# Reading a minibinder interface, mutation by mutation

A proline, its ring marking the start of a helix, is the most distinctive residue of this site on a heme-degrading domain-containing protein from Actinomycetes. Alanines, leucines and charged residues follow it along the helix.

Target sequence: MTDDVVPGPETTPSAPETVPFSSPALLAELLGQQARLVLPRFDYTEAARLGGIVAALAEGRGLPVVVRVEAETPEGPHLVFQRAFPGSSPTNDWWIGRKFAVVRHYGDASFTVGTRFRVQGTTFEESSGLDTETYAAHGGAFPLRLDGEVVGIVGVSGLPQQEDHALVVEGLTAYLG

Starting minibinder, 63 residues: MRSRSSRSLRDLIILLQLLAYFLRNGGTGEEIAVVIDAIVAWLENHANADDDDDDDDDDDDRQ

Predicted structure:
Amino acid sequence: MTDDVVPGPETTPSAPETVPFSSPALLAELLGQQARLVLPRFDYTEAARLGGIVAALAEGRGLPVVVRVEAETPEGPHLVFQRAFPGSSPTNDWWIGRKFAVVRHYGDASFTVGTRFRVQGTTFEESSGLDTETYAAHGGAFPLRLDGEVVGIVGVSGLPQQEDHALVVEGLTAYLG
Amino acid sequence: MRSRSSRSLRDLIILLQLLAYFLRNGGTGEEIAVVIDAIVAWLENHANADDDDDDDDDDDDRQ
Repeated sequence: MTDDVVPGPETTPSAPETVPFSSPALLAELLGQQARLVLPRFDYTEAARLGGIVAALAEGRGLPVVVRVEAETPEGPHLVFQRAFPGSSPTNDWWIGRKFAVVRHYGDASFTVGTRFRVQGTTFEESSGLDTETYAAHGGAFPLRLDGEVVGIVGVSGLPQQEDHALVVEGLTAYLG
Repeated sequence: MRSRSSRSLRDLIILLQLLAYFLRNGGTGEEIAVVIDAIVAWLENHANADDDDDDDDDDDDRQ
């Protein structure tokens, strides 16, 4: 019954009013995911297996997404896995590339980076100094970390950003068993 | 030149700042537990990474 009432915004002048995904609690959750969702091993076979798990979730739900996994190498990122599902488009490749650029730059999930700026009362677009044609701090890309080092990136594009992020986290969780 | 240890410590600092934020602002026990669990997970992962070796298996711009 109380869920029919939409609370008004906080009246405190310094708090972000109704900015989505700006809460300290969300940031803590995202940082916790990054600390827990780490790899025991990584190679091209494992990267493709992870990509297949995320893709199977998307396929089973009929989601209009692109799923991508890249390996980080000394020569640059190497595409290991990609699937595009019906309802996705080349625009999703543009989004997923920009999300991956954020992960590569910061070492954090793209949702974490965007949320961190919003918790600080600003946005990635206003304050990062990075080109928004190249970088998008939107949920859906997640670092693959082995022994503290980012060795790859997994991502999804095609849903609202929190759902892209959640699908990646679900797939990575299933992959880790 | 990249420093893995510097980025790792940034996340711990943020987690400690979030802990202080919740304590100062009356955070719930669940909110505080989420932060503490994340700090513990961070410590467990970085204790393993830090224990392995200091002799140049990382970025070597420091020593």

Every structure and binding effect described here comes from computation rather than measurement.

In the starting model, the binder's first helix lays L18, Y21 and F22 around that proline, target P24, and sets D11, I14 and L15 against target L31. Its second helix places V34 on target A28 and E29, with A41 and N45 further along at target A35. Each round mutates the reference, meaning the best design so far, and mutation positions always refer to the binder.

## Round 1

Q: L to Q at position 15, with A to V at position 41, would impair predicted recognition of the target. True?

A: True, recognition is predicted to suffer, and both mutations are dropped. Binder L15 originally rests on target L31, and binder A41 on target A35 and R36, but the variant cannot be placed reliably. A polar amide may suit the leucine contact poorly, or branched valine may crowd the target helix; the effects cannot be separated.

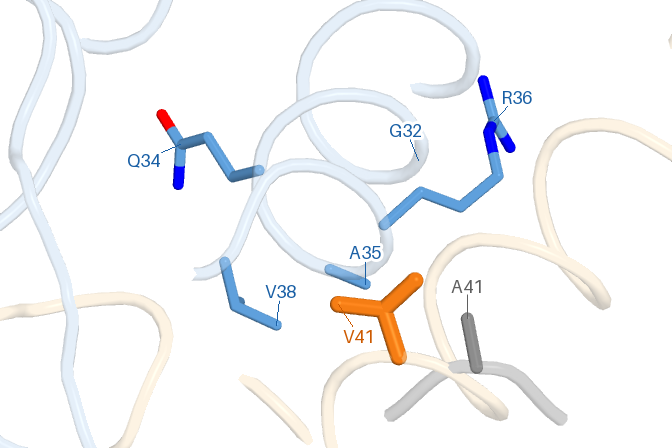
A to V at position 41, overlaid on the earlier pose, with the old side chain gray, the new one orange and target residues including A35 and R36 blue. These views use one predicted model apiece and draw its polar contacts as dashes; a bond that most other predictions lack is treated as absent in the text.

## Round 2

Q: Is predicted binding increased, decreased or unchanged by E to Q at position 31?

A: Essentially unchanged in the model, so the reference keeps E31. Glutamate and glutamine both just graze target A25 from the second helix, suggesting that the negative charge matters little here.

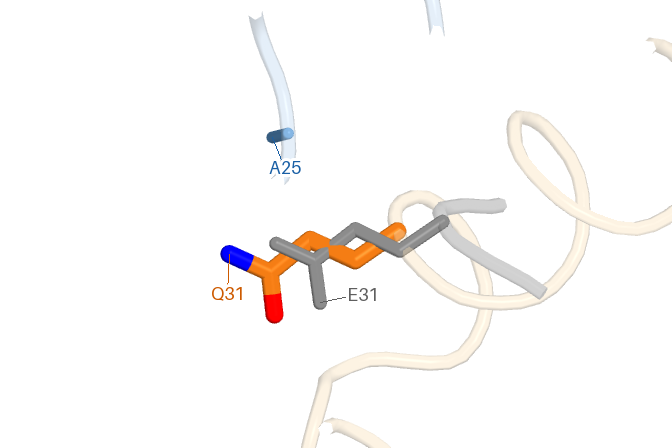
E to Q at position 31, beside target A25.

## Round 3

Q: With A to K at position 41 and A to S at position 49, is modelled binding tightened or loosened?

A: Loosened, by the look of the prediction, and neither is kept. Binder A49 lies in a loop without lasting target contact, whereas binder A41 sits against target A35 and R36. The variant has no dependable pose. A long, positive lysine beside the target's arginine is the likelier cause, though it is not tested alone.

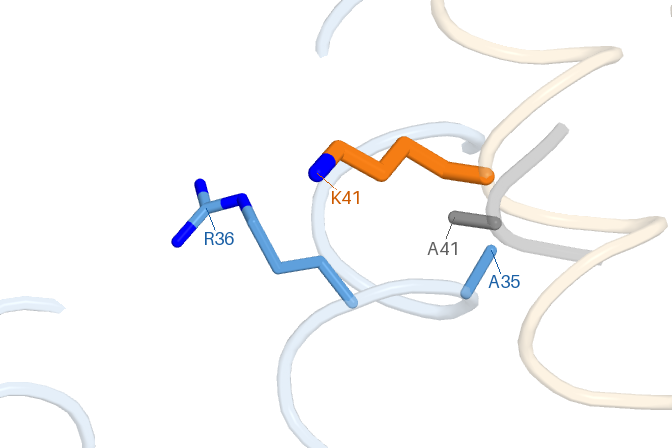
A to K at position 41, with target A35 and R36.

## Round 4

Q: Do R to Q at position 4 and F to W at position 22 confer improved predicted recognition?

A: No, predicted recognition worsens, and the reference stands. Binder R4, in a loop, has no stable partner, while binder F22 covers target P24 and A25. With both mutated, the binder's placement becomes uncertain. The larger indole ring may fit badly, but this pair cannot establish that.

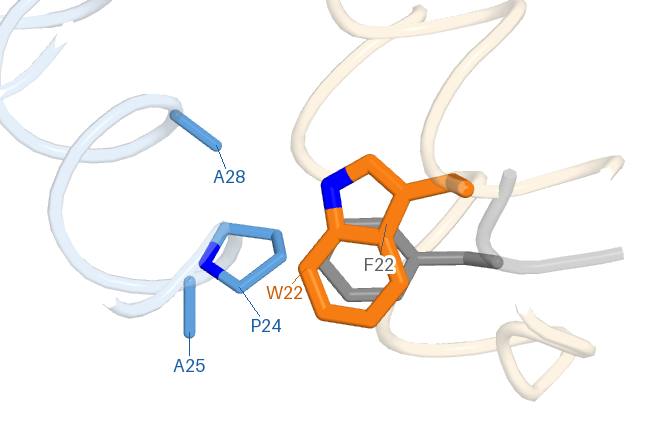
F to W at position 22, near target P24, A25 and A28.

## Round 5

Q: L to I at position 15, with A to W at position 41, would impair modelled recognition. True?

A: True, modelled recognition is impaired, and both are discarded. No trustworthy pose remains to show position 15 meeting target L31, or position 41 meeting target A35 and R36. Valine, lysine and tryptophan at position 41 have all accompanied setbacks, hinting at limited room, although each comes with another mutation.

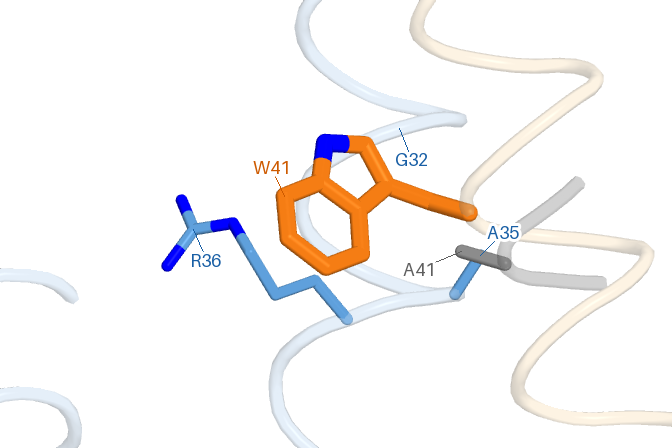
A to W at position 41, with target G32, A35 and R36.

## Round 6

Q: How would you classify predicted binding after F to W at position 22 alone: increased, decreased or unchanged?

A: Decreased, according to the prediction, so the starting design remains the reference. Phenylalanine lies against target P24 and A25, whereas tryptophan leaves the binder without a convincing placement. This mutation is enough to do harm without its round 4 partner, plausibly because the fused rings are too bulky for this end of the helix.

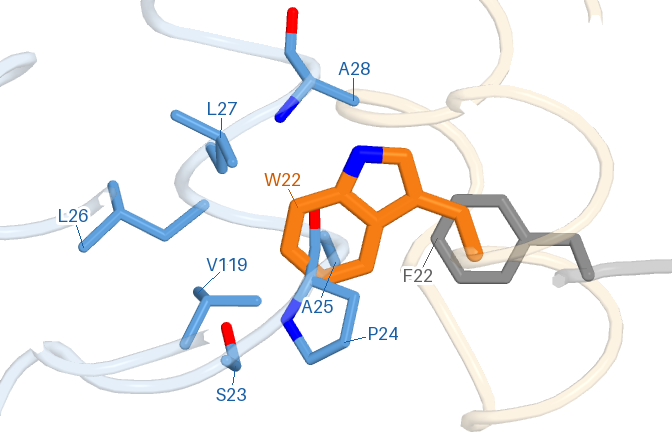
F to W at position 22, superimposed on the earlier pose near target P24, A25 and A28.

## Round 7

Q: With V to T at position 35, is computed binding tightened or loosened?

A: Tightened greatly, the computation suggests, and this variant becomes the reference. Both side chains merely brush target A28 from the second helix. Threonine keeps valine's branched shape while exchanging a methyl for a hydroxyl, but the contacts do not explain so large a gain.

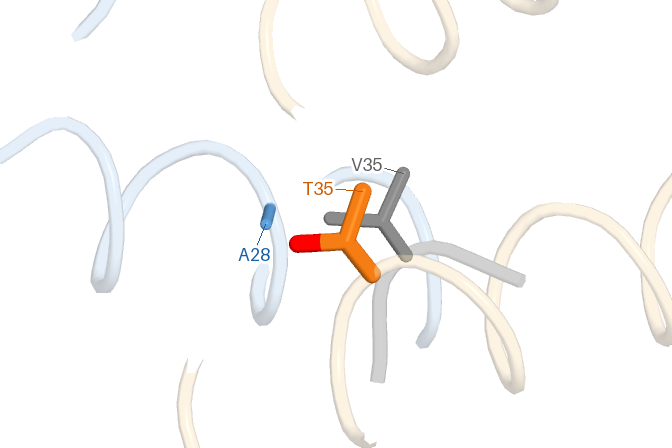
V to T at position 35, beside target A28.

## Round 8

Q: Do F to L at position 22 and N to S at position 45 improve expected recognition?

A: No, recognition is expected to worsen sharply, and neither is retained. In the reference, binder F22 meets target P24 and A25, and binder N45 hydrogen-bonds to the backbone of target A35. The variant finds no reliable pose. Leucine lacks the flat aromatic face and serine has a shorter reach, so either could be responsible.

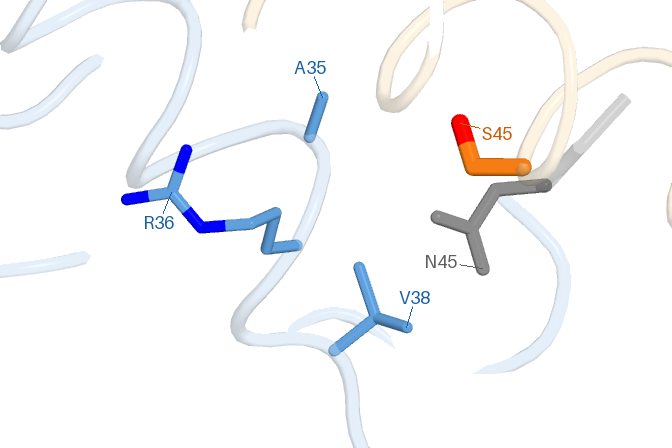
N to S at position 45, with target A35, R36 and V38.

## Round 9

Q: L to I at position 18, with F to Y at position 22, would impair predicted recognition. True?

A: Not true; predicted recognition improves greatly, and both join T35 in the reference. Binder I18 preserves leucine's contacts with target P24, L27 and A28. Binder Y22 keeps a ring on target P24 and A25 and adds a hydrogen bond to the A25 backbone.

Elsewhere, binder R7 gains a hydrogen bond to the backbone of target Y106, while binder N45 trades its bond to target A35 for simple packing. Tyrosine's hydroxyl is an appealing explanation, since it adds polar bonding with little extra bulk, but neither mutation is isolated.

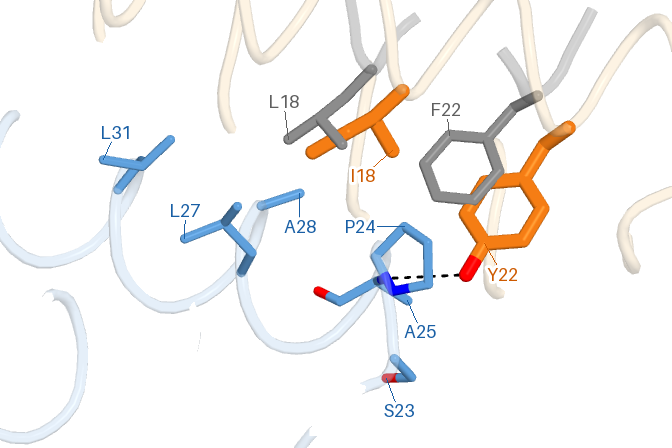
L to I at position 18 and F to Y at position 22, around target P24, A25, L27 and A28.

## Round 10

Q: Does V to I at position 34 leave modelled binding increased, decreased or unchanged?

A: About unchanged in the model, so V34 stays. Valine touches target E29 in this reference, and the longer isoleucine also reaches target A28. Meanwhile, binder R7 loses its bond to target Y106, and binder N45 its contact with target A35. The gain and losses may cancel.

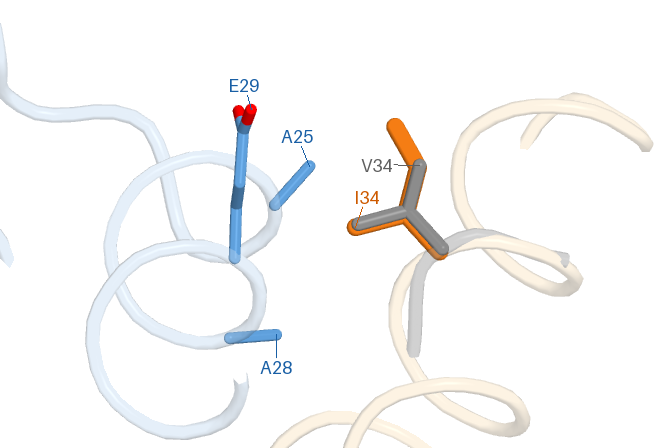
V to I at position 34, with target A25, A28 and E29.

## Round 11

Q: With N to V at position 45, is predicted binding tightened or loosened?

A: Loosened, going by the prediction, and N45 is retained. Both side chains lean on target A35, so the contacts offer no clear reason. Valine lacks asparagine's hydrogen-bonding amide, which might matter at a position that bonds to the target backbone in some models.

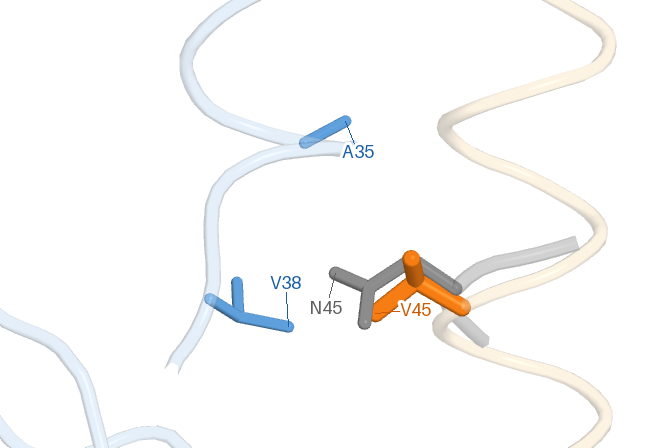
N to V at position 45, near target A35 and V38.

## Round 12

Q: Does I to Y at position 18 confer improved recognition in the model?

A: No, modelled recognition becomes much worse, and I18 stays. Isoleucine nestles among target P24, L27 and A28, but with tyrosine the complex has no dependable arrangement. This nonpolar patch accepts leucine and isoleucine, and probably lacks room for a long, rigid ring with a polar tip.

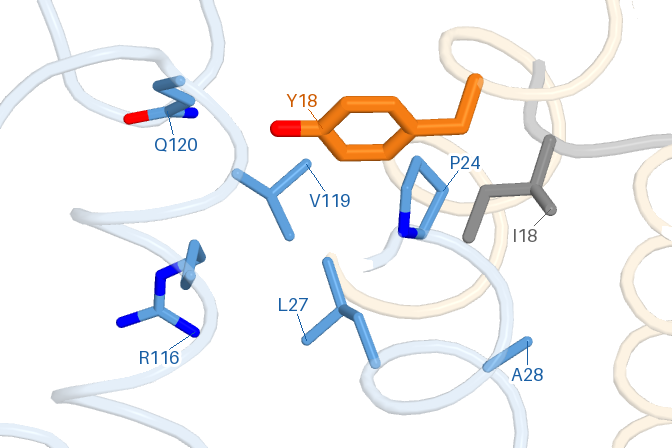
I to Y at position 18, with target residues including P24, L27, A28 and R116.

## Round 13

Q: L to I at position 15, on its own, would impair computed recognition. True?

A: True, computed recognition declines, so L15 remains. Leucine spans target A28 and L31, while isoleucine reaches only L31, and a new contact between binder R4 and target D147 does not compensate. These side chains are isomers, so shape seems to matter: leucine branches further from the backbone and may cover this surface better.

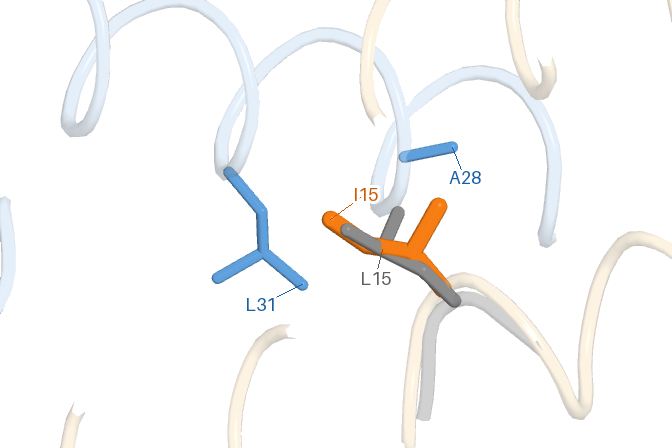
L to I at position 15, beside target A28 and L31.

## Round 14

Q: Is the predicted effect of R to F at position 7, with D to E at position 37, increased, decreased or unchanged binding?

A: Greatly decreased binding is predicted, and both are rejected. Binder R7 bonds to the backbone of target Y106, whereas F7 lies against target A35, V38 and R145 in a shifted pose. Binder D11 leaves target L31, and binder N45 regains its bond to the target A35 backbone. Position 37 only skims target R36 either way. Replacing a hydrogen-bond donor with an oily ring may drive the shift, though the pairing leaves this unproven.

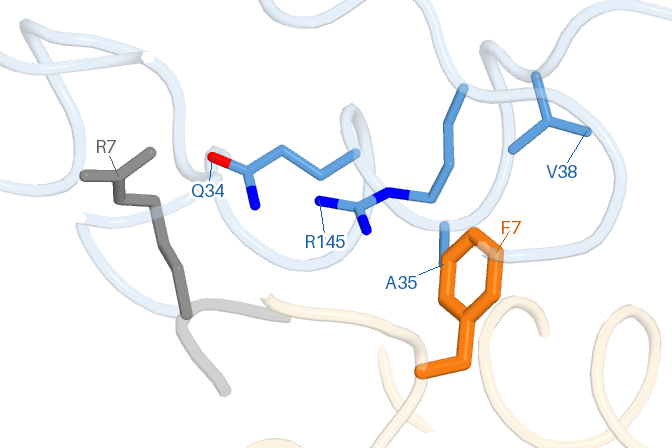
R to F at position 7, with the old binder laid onto the new pose near target Q34, A35, V38 and R145.

## Round 15

Q: With T to V at position 35 and H to Y at position 46, is modelled binding tightened or loosened?

A: Seemingly neither, in the model, so the reference holds. Threonine and valine both rest on target A28, position 46 makes no lasting contact in either form, and binder N45 recovers its bond to the target A35 backbone. Undoing round 7 thus costs little here. Threonine's advantage may depend on the surrounding sequence, or the new tyrosine may offset its loss.

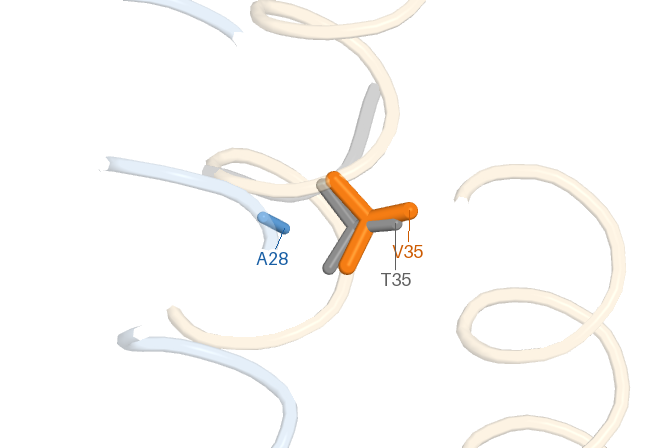
T to V at position 35, beside target A28.

## Round 16

Q: Does I to W at position 18 confer improved predicted recognition?

A: No, predicted recognition deteriorates badly, and the mutation is dropped. Isoleucine's fit against target P24, L27 and A28 gives way to an uncertain placement. Together with the tyrosine result, this suggests that large aromatic side chains overfill the space.

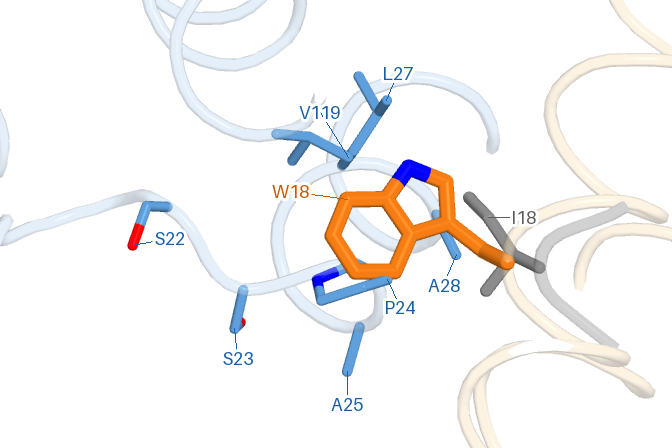
I to W at position 18, overlaid on the earlier pose near target P24, L27, A28 and V119.

## Round 17

Q: T to F at position 35 would impair expected recognition. True?

A: True, recognition is expected to be severely impaired, and T35 stays. Threonine sits against target A28, while the phenylalanine variant cannot be positioned with confidence. A gap that accommodates threonine or valine is probably too narrow for a phenyl ring.

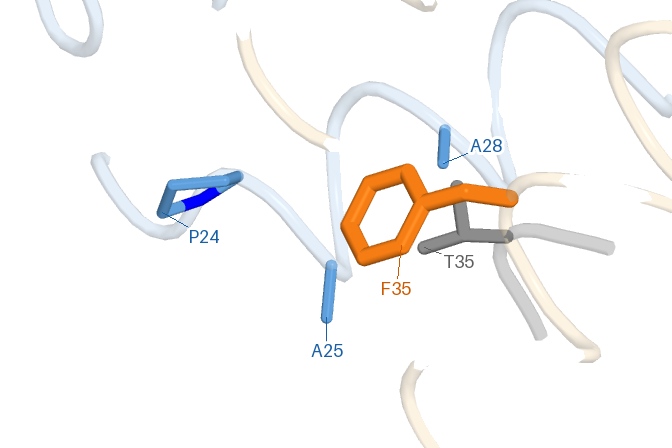
T to F at position 35, with target P24, A25 and A28.

## The resulting design

The best design is the reference from round 9, carrying L to I at position 18, F to Y at position 22 and V to T at position 35. It is predicted to bind far better than the start, with a confidently modelled interface.

Final sequence: MRSRSSRSLRDLIILLQILAYYLRNGGTGEEIAVTIDAIVAWLENHANADDDDDDDDDDDDRQ

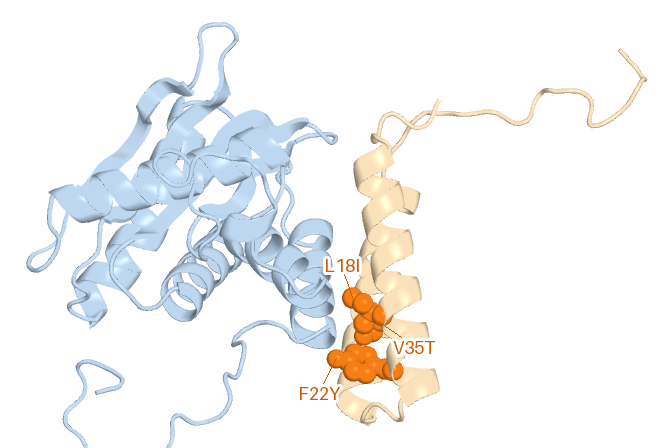
The whole final complex, with the target pale blue, the binder pale orange and side chains that differ from the start as orange spheres.

## What this target wants

The predictions favor close-fitting side chains along the target helix from P24 to R36. On the binder's first helix, that means leucine at position 15 across target A28 and L31, an aliphatic residue at 18 against target P24, L27 and A28, and a single aromatic ring at 22. The best pairing is I18 with Y22, which also bonds to the target A25 backbone. Binder I14 and Y21 add packing but are never varied, and R7 appears worth keeping for its reach toward target Y106.

On the second helix, the predictions favor compact threonine at position 35, with valine tolerated in one setting, asparagine at 45, and probably alanine at 41. Position 31 accepts glutamate or glutamine, and 34 valine or isoleucine.

They most clearly disfavor excess bulk: tyrosine or tryptophan at binder position 18, tryptophan at 22 and phenylalanine at 35. Isoleucine at 15 and valine at 45 also weaken predicted binding, so matching a side chain's size is not enough to preserve its role.